User: An exposed phenylalanine sits beside a leucine on a helix of this Paracoccus nucleotidyltransferase. How does my nanobody meet it?

Target sequence: MQSQTPSQALQYGRNLIRELAVRHRTVNPRVFGSVLTGRDRADSDLDVLVEPLPETTLFDLGGLQDALEEALGVRVDVKTPMDLPPHIRAEVLRQALPV

Starting nanobody: QVQLVESGGGSVQAGGSLRLSCAASGSISSFNAMAWFRQAPGKGREGVAVIVGGTDYSDAVKGRFTISQDNAKNTLYLQMNSLKPEDTAMYYCAATSAGYSLAYYGSIRAYDYWGQGTQVTVSS

Co-folded model of the target and the binder:
């Protein structure tokens, strides 16, 4: 099987990402990191940012990551705003683009 | 190197309780997180409870299950109360010494060490 990059996975998987985010009780799925600059490689993670709802658990978030990896065939790193290091949080939130 | 061995599974009627144990054998290392996952027939492995600084639970078990550790015995526990037929699954203990963002500890991919599992069957 030919590996795909995070950019390729995103190009064809946008609707699936949105659907899985809802199923895992998250909203506002966005992408950030190397996929924004086109510098991603096949071994790069697809960096996904989501907003948790008040009842969202770690297992909702980790399950979303597992489901996305299975569905898209790339490594996926799901983060919330609070998971971002404080010194880069504002910049990442500003640059992140909607799925 | 590190082996995790679950015990305490069995058959119980709905409304009953079980306590699962997970003992580490061999050399004990410091883990950043320990967790219970479960796998029901025909389904993927799903998260149940985690200790990573604090505790968290899947929505399906919140209020009914309690995860805890006994540091003197190097044992992780899962107290399972008010059991339902939907809780029927193979239950797995998992651990990792790696550091991740908090959300990642809800993922099966976070865990390096896994037990072989203990079966829990809940009949109505």

Advisor: Numbering each chain sequentially, that pair is the target's F59 and L58. The binder's framework F37 and CDR2 residues V50 and S58 pack against F59, while D56 hydrogen-bonds to the backbone of L58. CDR3 lies along target L61, G62, Q65 and D66, and salt bridges flank the site. All structures and effects here are model predictions, untested by experiment. Each design is compared with the reference, the best so far.

User: What's the effect of V50T/S101E/S107L on binding?

Advisor: Negative, and strongly so: no reliable complex is predicted. Binder V50 packed against target F59, S101 against D83, and S107 against G62 while hydrogen-bonding to D66. Leucine cannot make that bond and glutamate could repel D83, but the causes aren't separable.

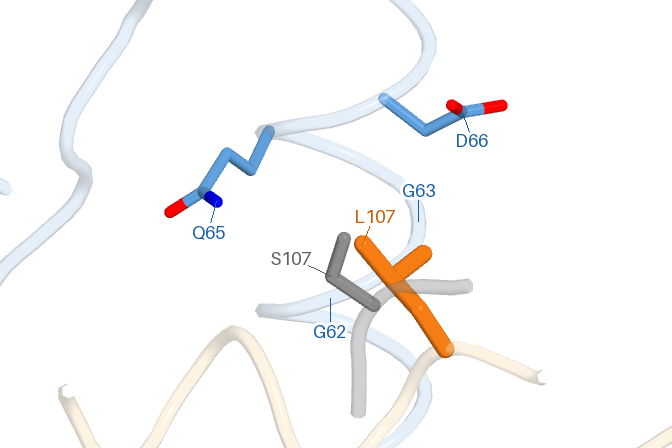
S107L near target G62 and D66, with the old side chain gray, the new one orange and target residues blue. The close-ups each come from a single predicted structure, whose polar contacts are dashed; the description keeps to bonds found in a majority of the models.

User: Explain what Y57K/S58Y/R109V does to binding.

Advisor: It greatly impairs predicted binding. In CDR3, V109 loses arginine's salt bridge to target E69. In CDR2, K57 has no stable contact, Y58 packs on target L58 instead of F59, and D56 loses its hold on the target backbone.

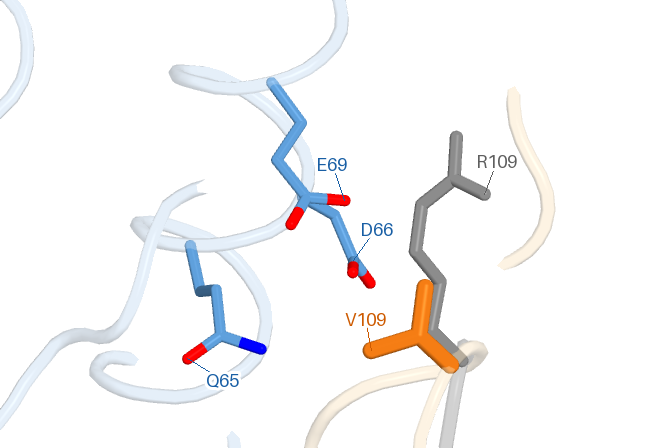
R109V near target D66 and E69.

User: With Y57V/R109L, does the binder become less sticky?

Advisor: Yes, it is predicted to be less sticky. L109 trades the E69 salt bridge for packing on target D66, and V57, like the tyrosine, only grazes the target. Binder F37 leaves F59 and D56 again loses its backbone bond, which new CDR3 hydrogen bonds apparently don't offset.

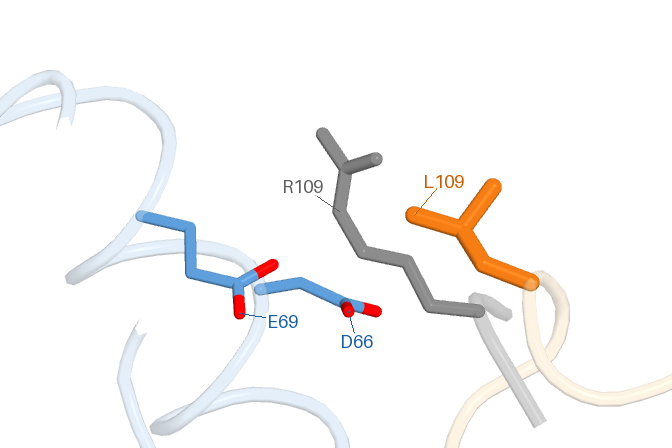
R109L near target D66 and E69.

User: How does D59Q/A103R/G106L change affinity?

Advisor: It probably lowers it sharply, as no credible pose is modelled. Binder D59 paired with target R25, A103 packed on L61, and G106 lay lightly against the helix. Lost charge pairing or crowding by two large CDR3 side chains could be responsible.

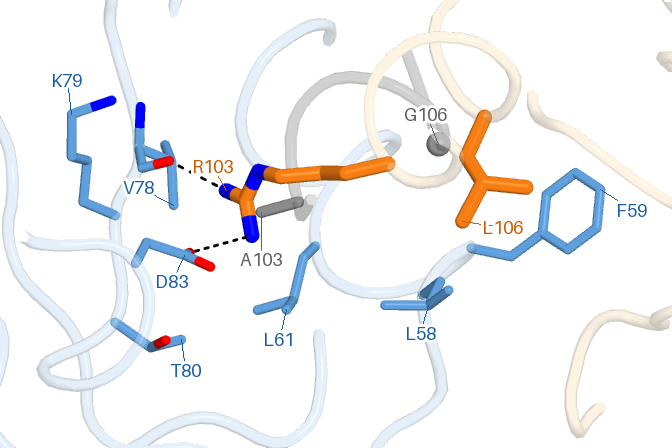
A103R/G106L near target L58, F59, L61 and V78.

User: Should G106T/S107G be avoided?

Advisor: Yes, predicted binding drops. T106 packs on target L58 and F59, but G107 gives up serine's contacts with G62 and D66. Binder I108 also loses its backbone bond to D66, and F37 its contact with F59.

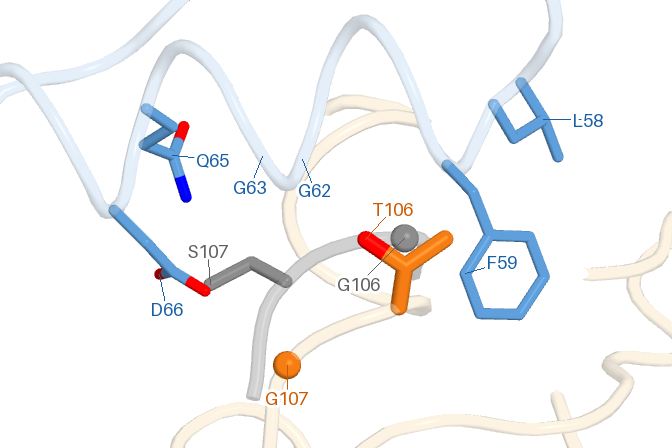
G106T/S107G near target L58, F59, G62 and D66.

User: What's the effect of V52I/L102Y/S107Y, in brief?

Advisor: Strongly negative in the prediction, with no dependable pose. Binder V52 and L102 only brushed the target, whereas S107 sat against G62. A tyrosine may not fit so close to the helix, though all three mutations add bulk.

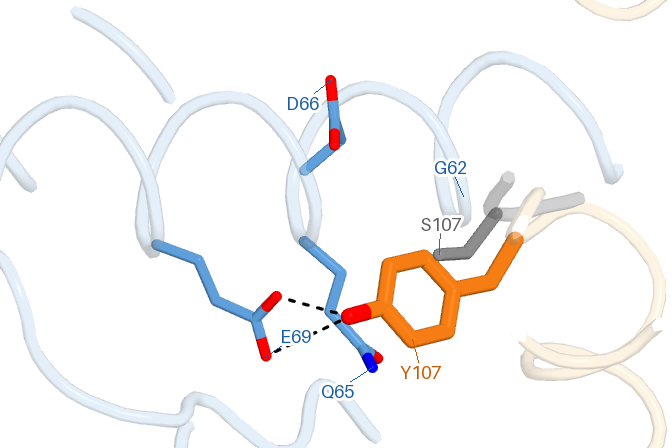
S107Y near target G62, Q65 and D66.

User: Explain what S101N/A103L/G106S does.

Advisor: It severely impairs modelled binding, leaving no trustworthy complex. Three small CDR3 residues grow at once: S101 by target D83, A103 by L61 and G106 along the helix. Crowding is a plausible cause.

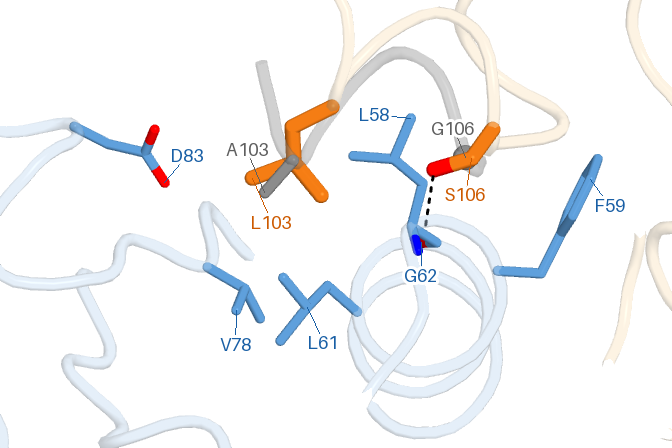
A103L/G106S near target L58, F59, L61 and G62.

User: Does A110N make the binder less sticky?

Advisor: No, it is predicted to be stickier, and this design becomes the reference. Alanine had no lasting contact, and N110 only skims target Q65. The benefit may be indirect: binder V50 now reaches L58, and L102 packs on L61 and bonds through its backbone to D83, although a few other contacts fade.

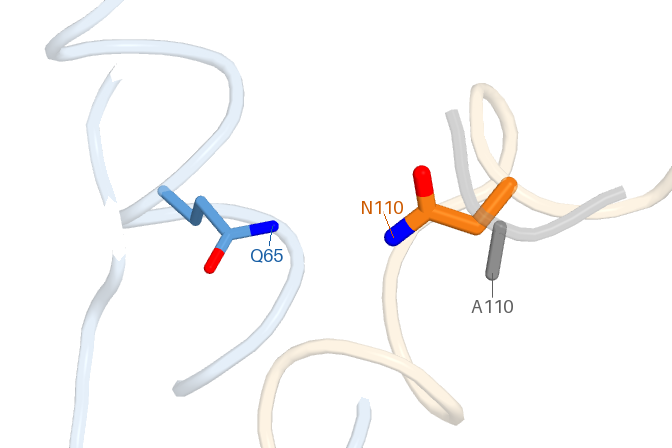
A110N near target Q65.

User: How does G106F change affinity?

Advisor: It probably lowers it greatly; the model finds no convincing pose. Glycine lay close to target L58, F59, G62 and G63. This lone mutation suggests that a ring has no room there, or that CDR3 needs glycine's backbone flexibility.

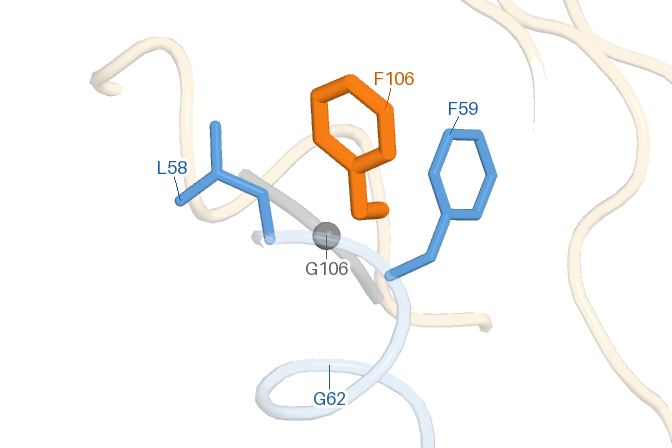
G106F near target L58, F59 and G62.

User: Should D59N/G106I be avoided?

Advisor: Yes, computed binding falls steeply. N59 still touches target R25 but has no charge for the salt bridge. I106 packs on L58 and F59 and makes a backbone bond to L58, yet binder V50 loses L58 and L102 loses L61. Added contacts may simply displace existing ones.

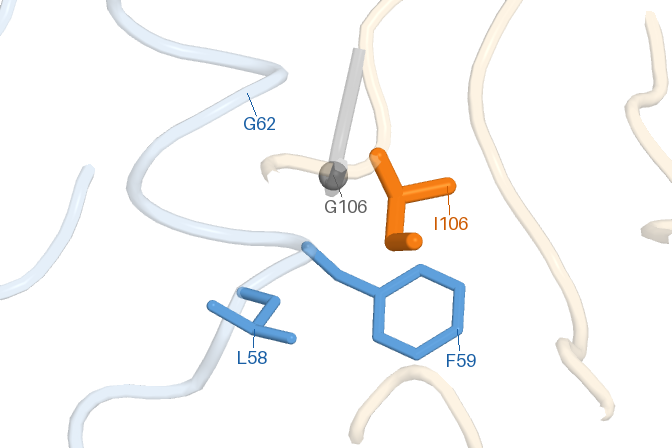
G106I near target L58, F59 and G62.

User: What's the effect of D59Q/L102Q/A103F?

Advisor: Negative, by prediction. Q59 swaps the R25 salt bridge for packing and a bond to the backbone of target E55. F103 reaches K79 and D83, but polar Q102 gives up leucine's hydrophobic packing on L58 and L61, along with the backbone bond to D83.

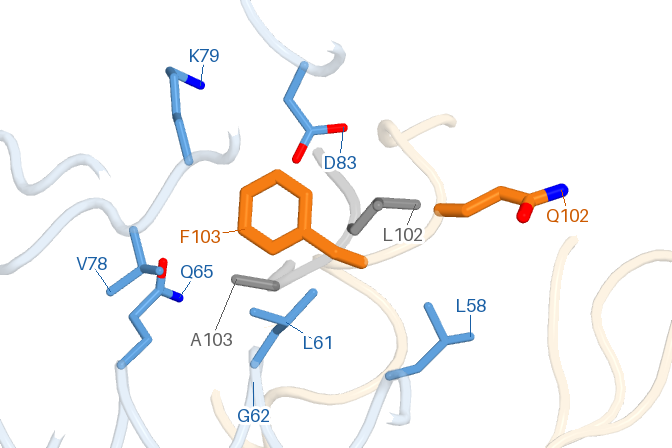
A103F/L102Q near target L58, L61, V78 and D83.

User: Explain what V52Y/R109Y does to binding.

Advisor: It enhances predicted binding, so both mutations join the reference. In CDR2, Y52 packs on target L58, which valine hardly reached, plausibly burying more hydrophobic surface. Y109 stays against D66 without arginine's salt bridges to E69 and E70, so those look dispensable. Neither mutation can be credited alone.

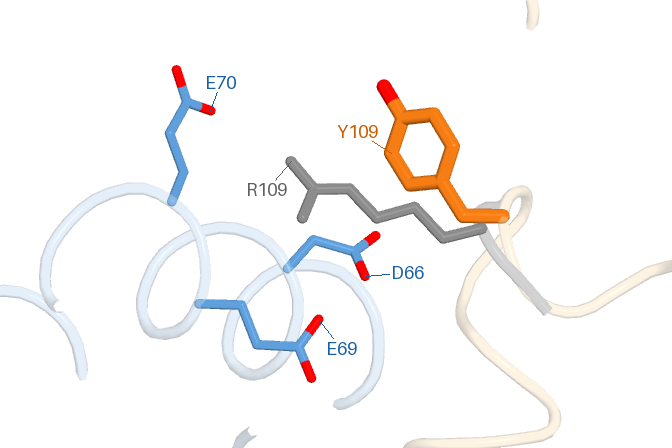
R109Y near target D66, E69 and E70.

User: With Y104R/N110F, is the binder less sticky?

Advisor: Yes, far less in the model. Tyrosine only brushed target Q65, while R104 packs on it and forms a salt bridge with D45. But F110 finds no stable contact, and binder V50 and L102 both lose L58, which may outweigh the new charge pair.

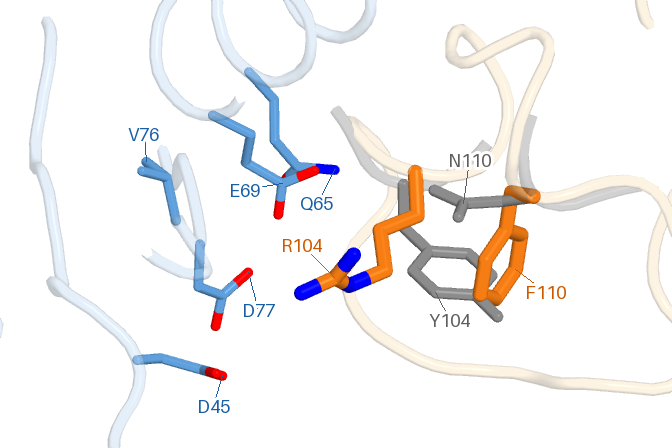
Y104R/N110F near target D45 and Q65.

User: How does A103D change affinity?

Advisor: It probably lowers it drastically, with no reliable pose predicted. Alanine's methyl group nestled among target L61, Q65 and V78. Aspartate would likely bury a larger, charged group in that mostly hydrophobic spot.

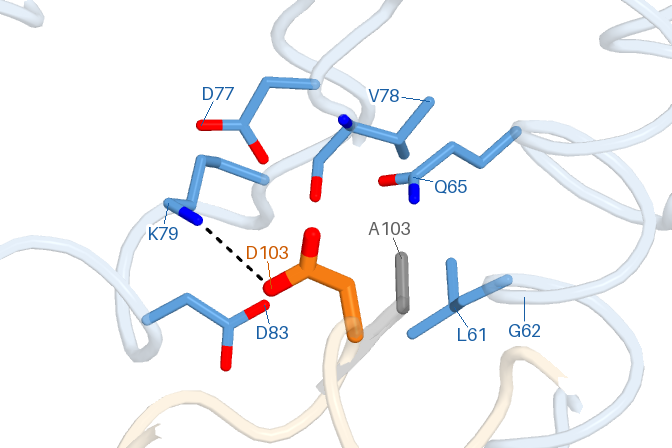
A103D near target L61, Q65 and V78.

User: Should Y57I/S101N/A103V be avoided?

Advisor: Yes, expected binding drops heavily. I57 remains marginal, N101 keeps target D83 but loses K79, and V103 keeps L61 and V78 but loses Q65. Neighbouring L102 loses L61 and its bond to D83, suggesting that even modest bulk shifts this loop.

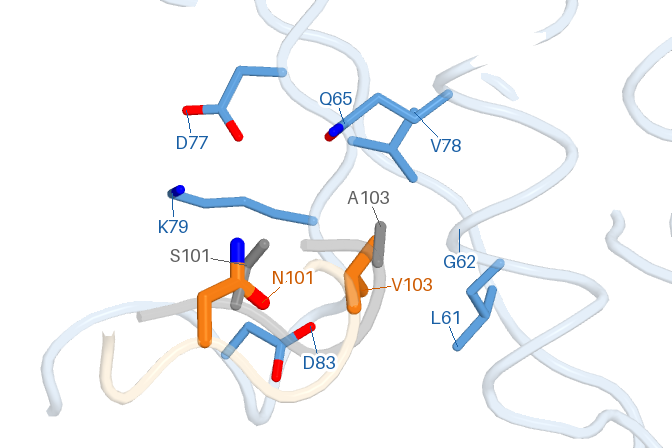
A103V/S101N near target L61, V78, K79 and D83.

User: What's the effect of N32A/Y104S/Y109N?

Advisor: Positive, as predicted, making this design the reference. N109 adds a hydrogen bond to target D66 while keeping tyrosine's packing; an amide suits that carboxylate. S104 and CDR1's A32 make no steady contact. Elsewhere, binder Y100 bonds to Q65, Y105 packs on L58 and I108 regains D66. Each mutation's share is unknown.

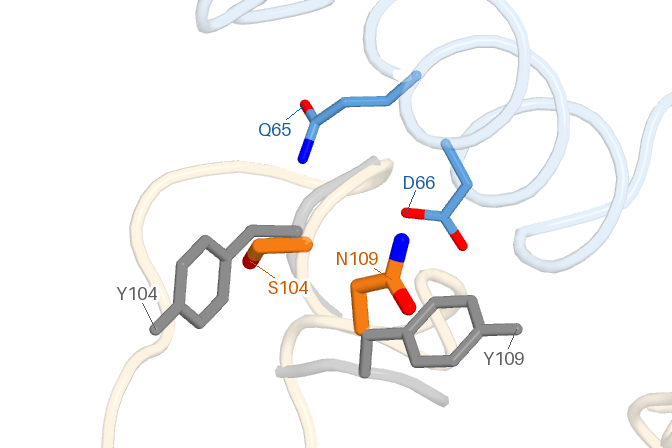
Y109N/Y104S near target Q65 and D66.

User: Explain what Y52V/D56H/A103G does.

Advisor: It greatly impairs computed binding. V52 no longer reaches target L58, and H56 touches L58 but loses aspartate's bond to its backbone. G103 gains a backbone bond to G62 but loses alanine's packing on L61, Q65 and V78.

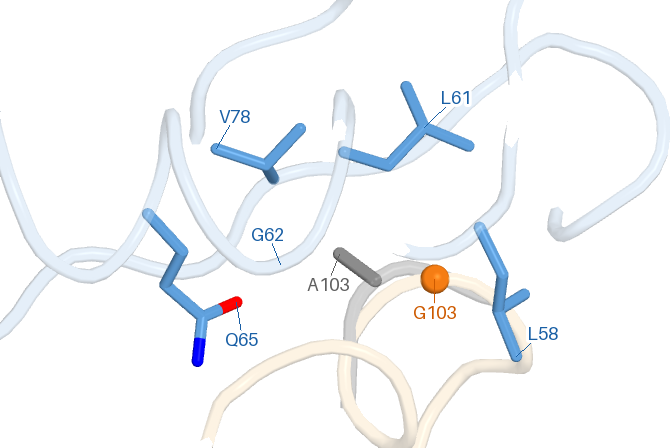
A103G near target L61, G62, Q65 and V78.

User: Which design is best overall?

Advisor: The one carrying N32A/V52Y/Y104S/R109N/A110N, which is predicted to bind far better than the start and has a confidently modelled interface.

Its sequence: QVQLVESGGGSVQAGGSLRLSCAASGSISSFAAMAWFRQAPGKGREGVAVIYGGTDYSDAVKGRFTISQDNAKNTLYLQMNSLKPEDTAMYYCAATSAGYSLASYGSINNYDYWGQGTQVTVSS

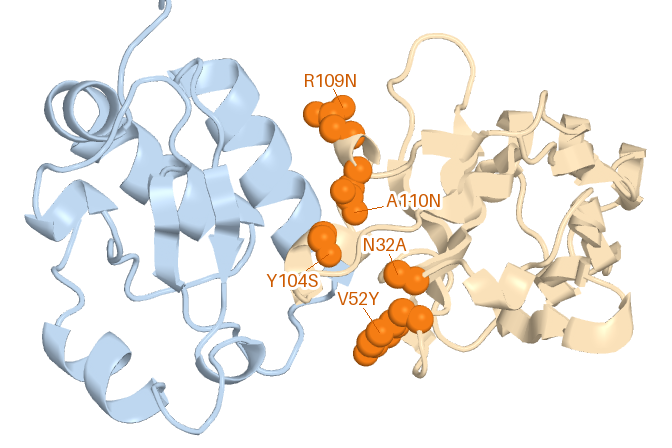
The final complex, with the target pale blue, the binder pale orange and side chains that differ from the start as orange spheres.

User: So what does this target want from a binder?

Advisor: The predictions favor hydrophobic cover for target L58 and F59, supplied by binder F37, V50, Y52, L102 and Y105. Polar partners surround it: binder D56 for the backbone of L58, D59 for R25, Y100 for Q65, and the L102 backbone for D83. Target D66 takes hydrogen bonds from S107, N109 and the I108 backbone. Asparagine is favored at binder position 110, perhaps indirectly.

Where CDR3 lies against the helix, the predictions favor small residues: alanine at 103, glycine at 106 and serine at 107. Every design replacing any of them fares worse, although only A103D and G106F appear alone. Avoid charge at 103 and bulk at 106, be cautious about removing either CDR2 aspartate, and don't assume an extra salt bridge makes up for lost packing on target L58.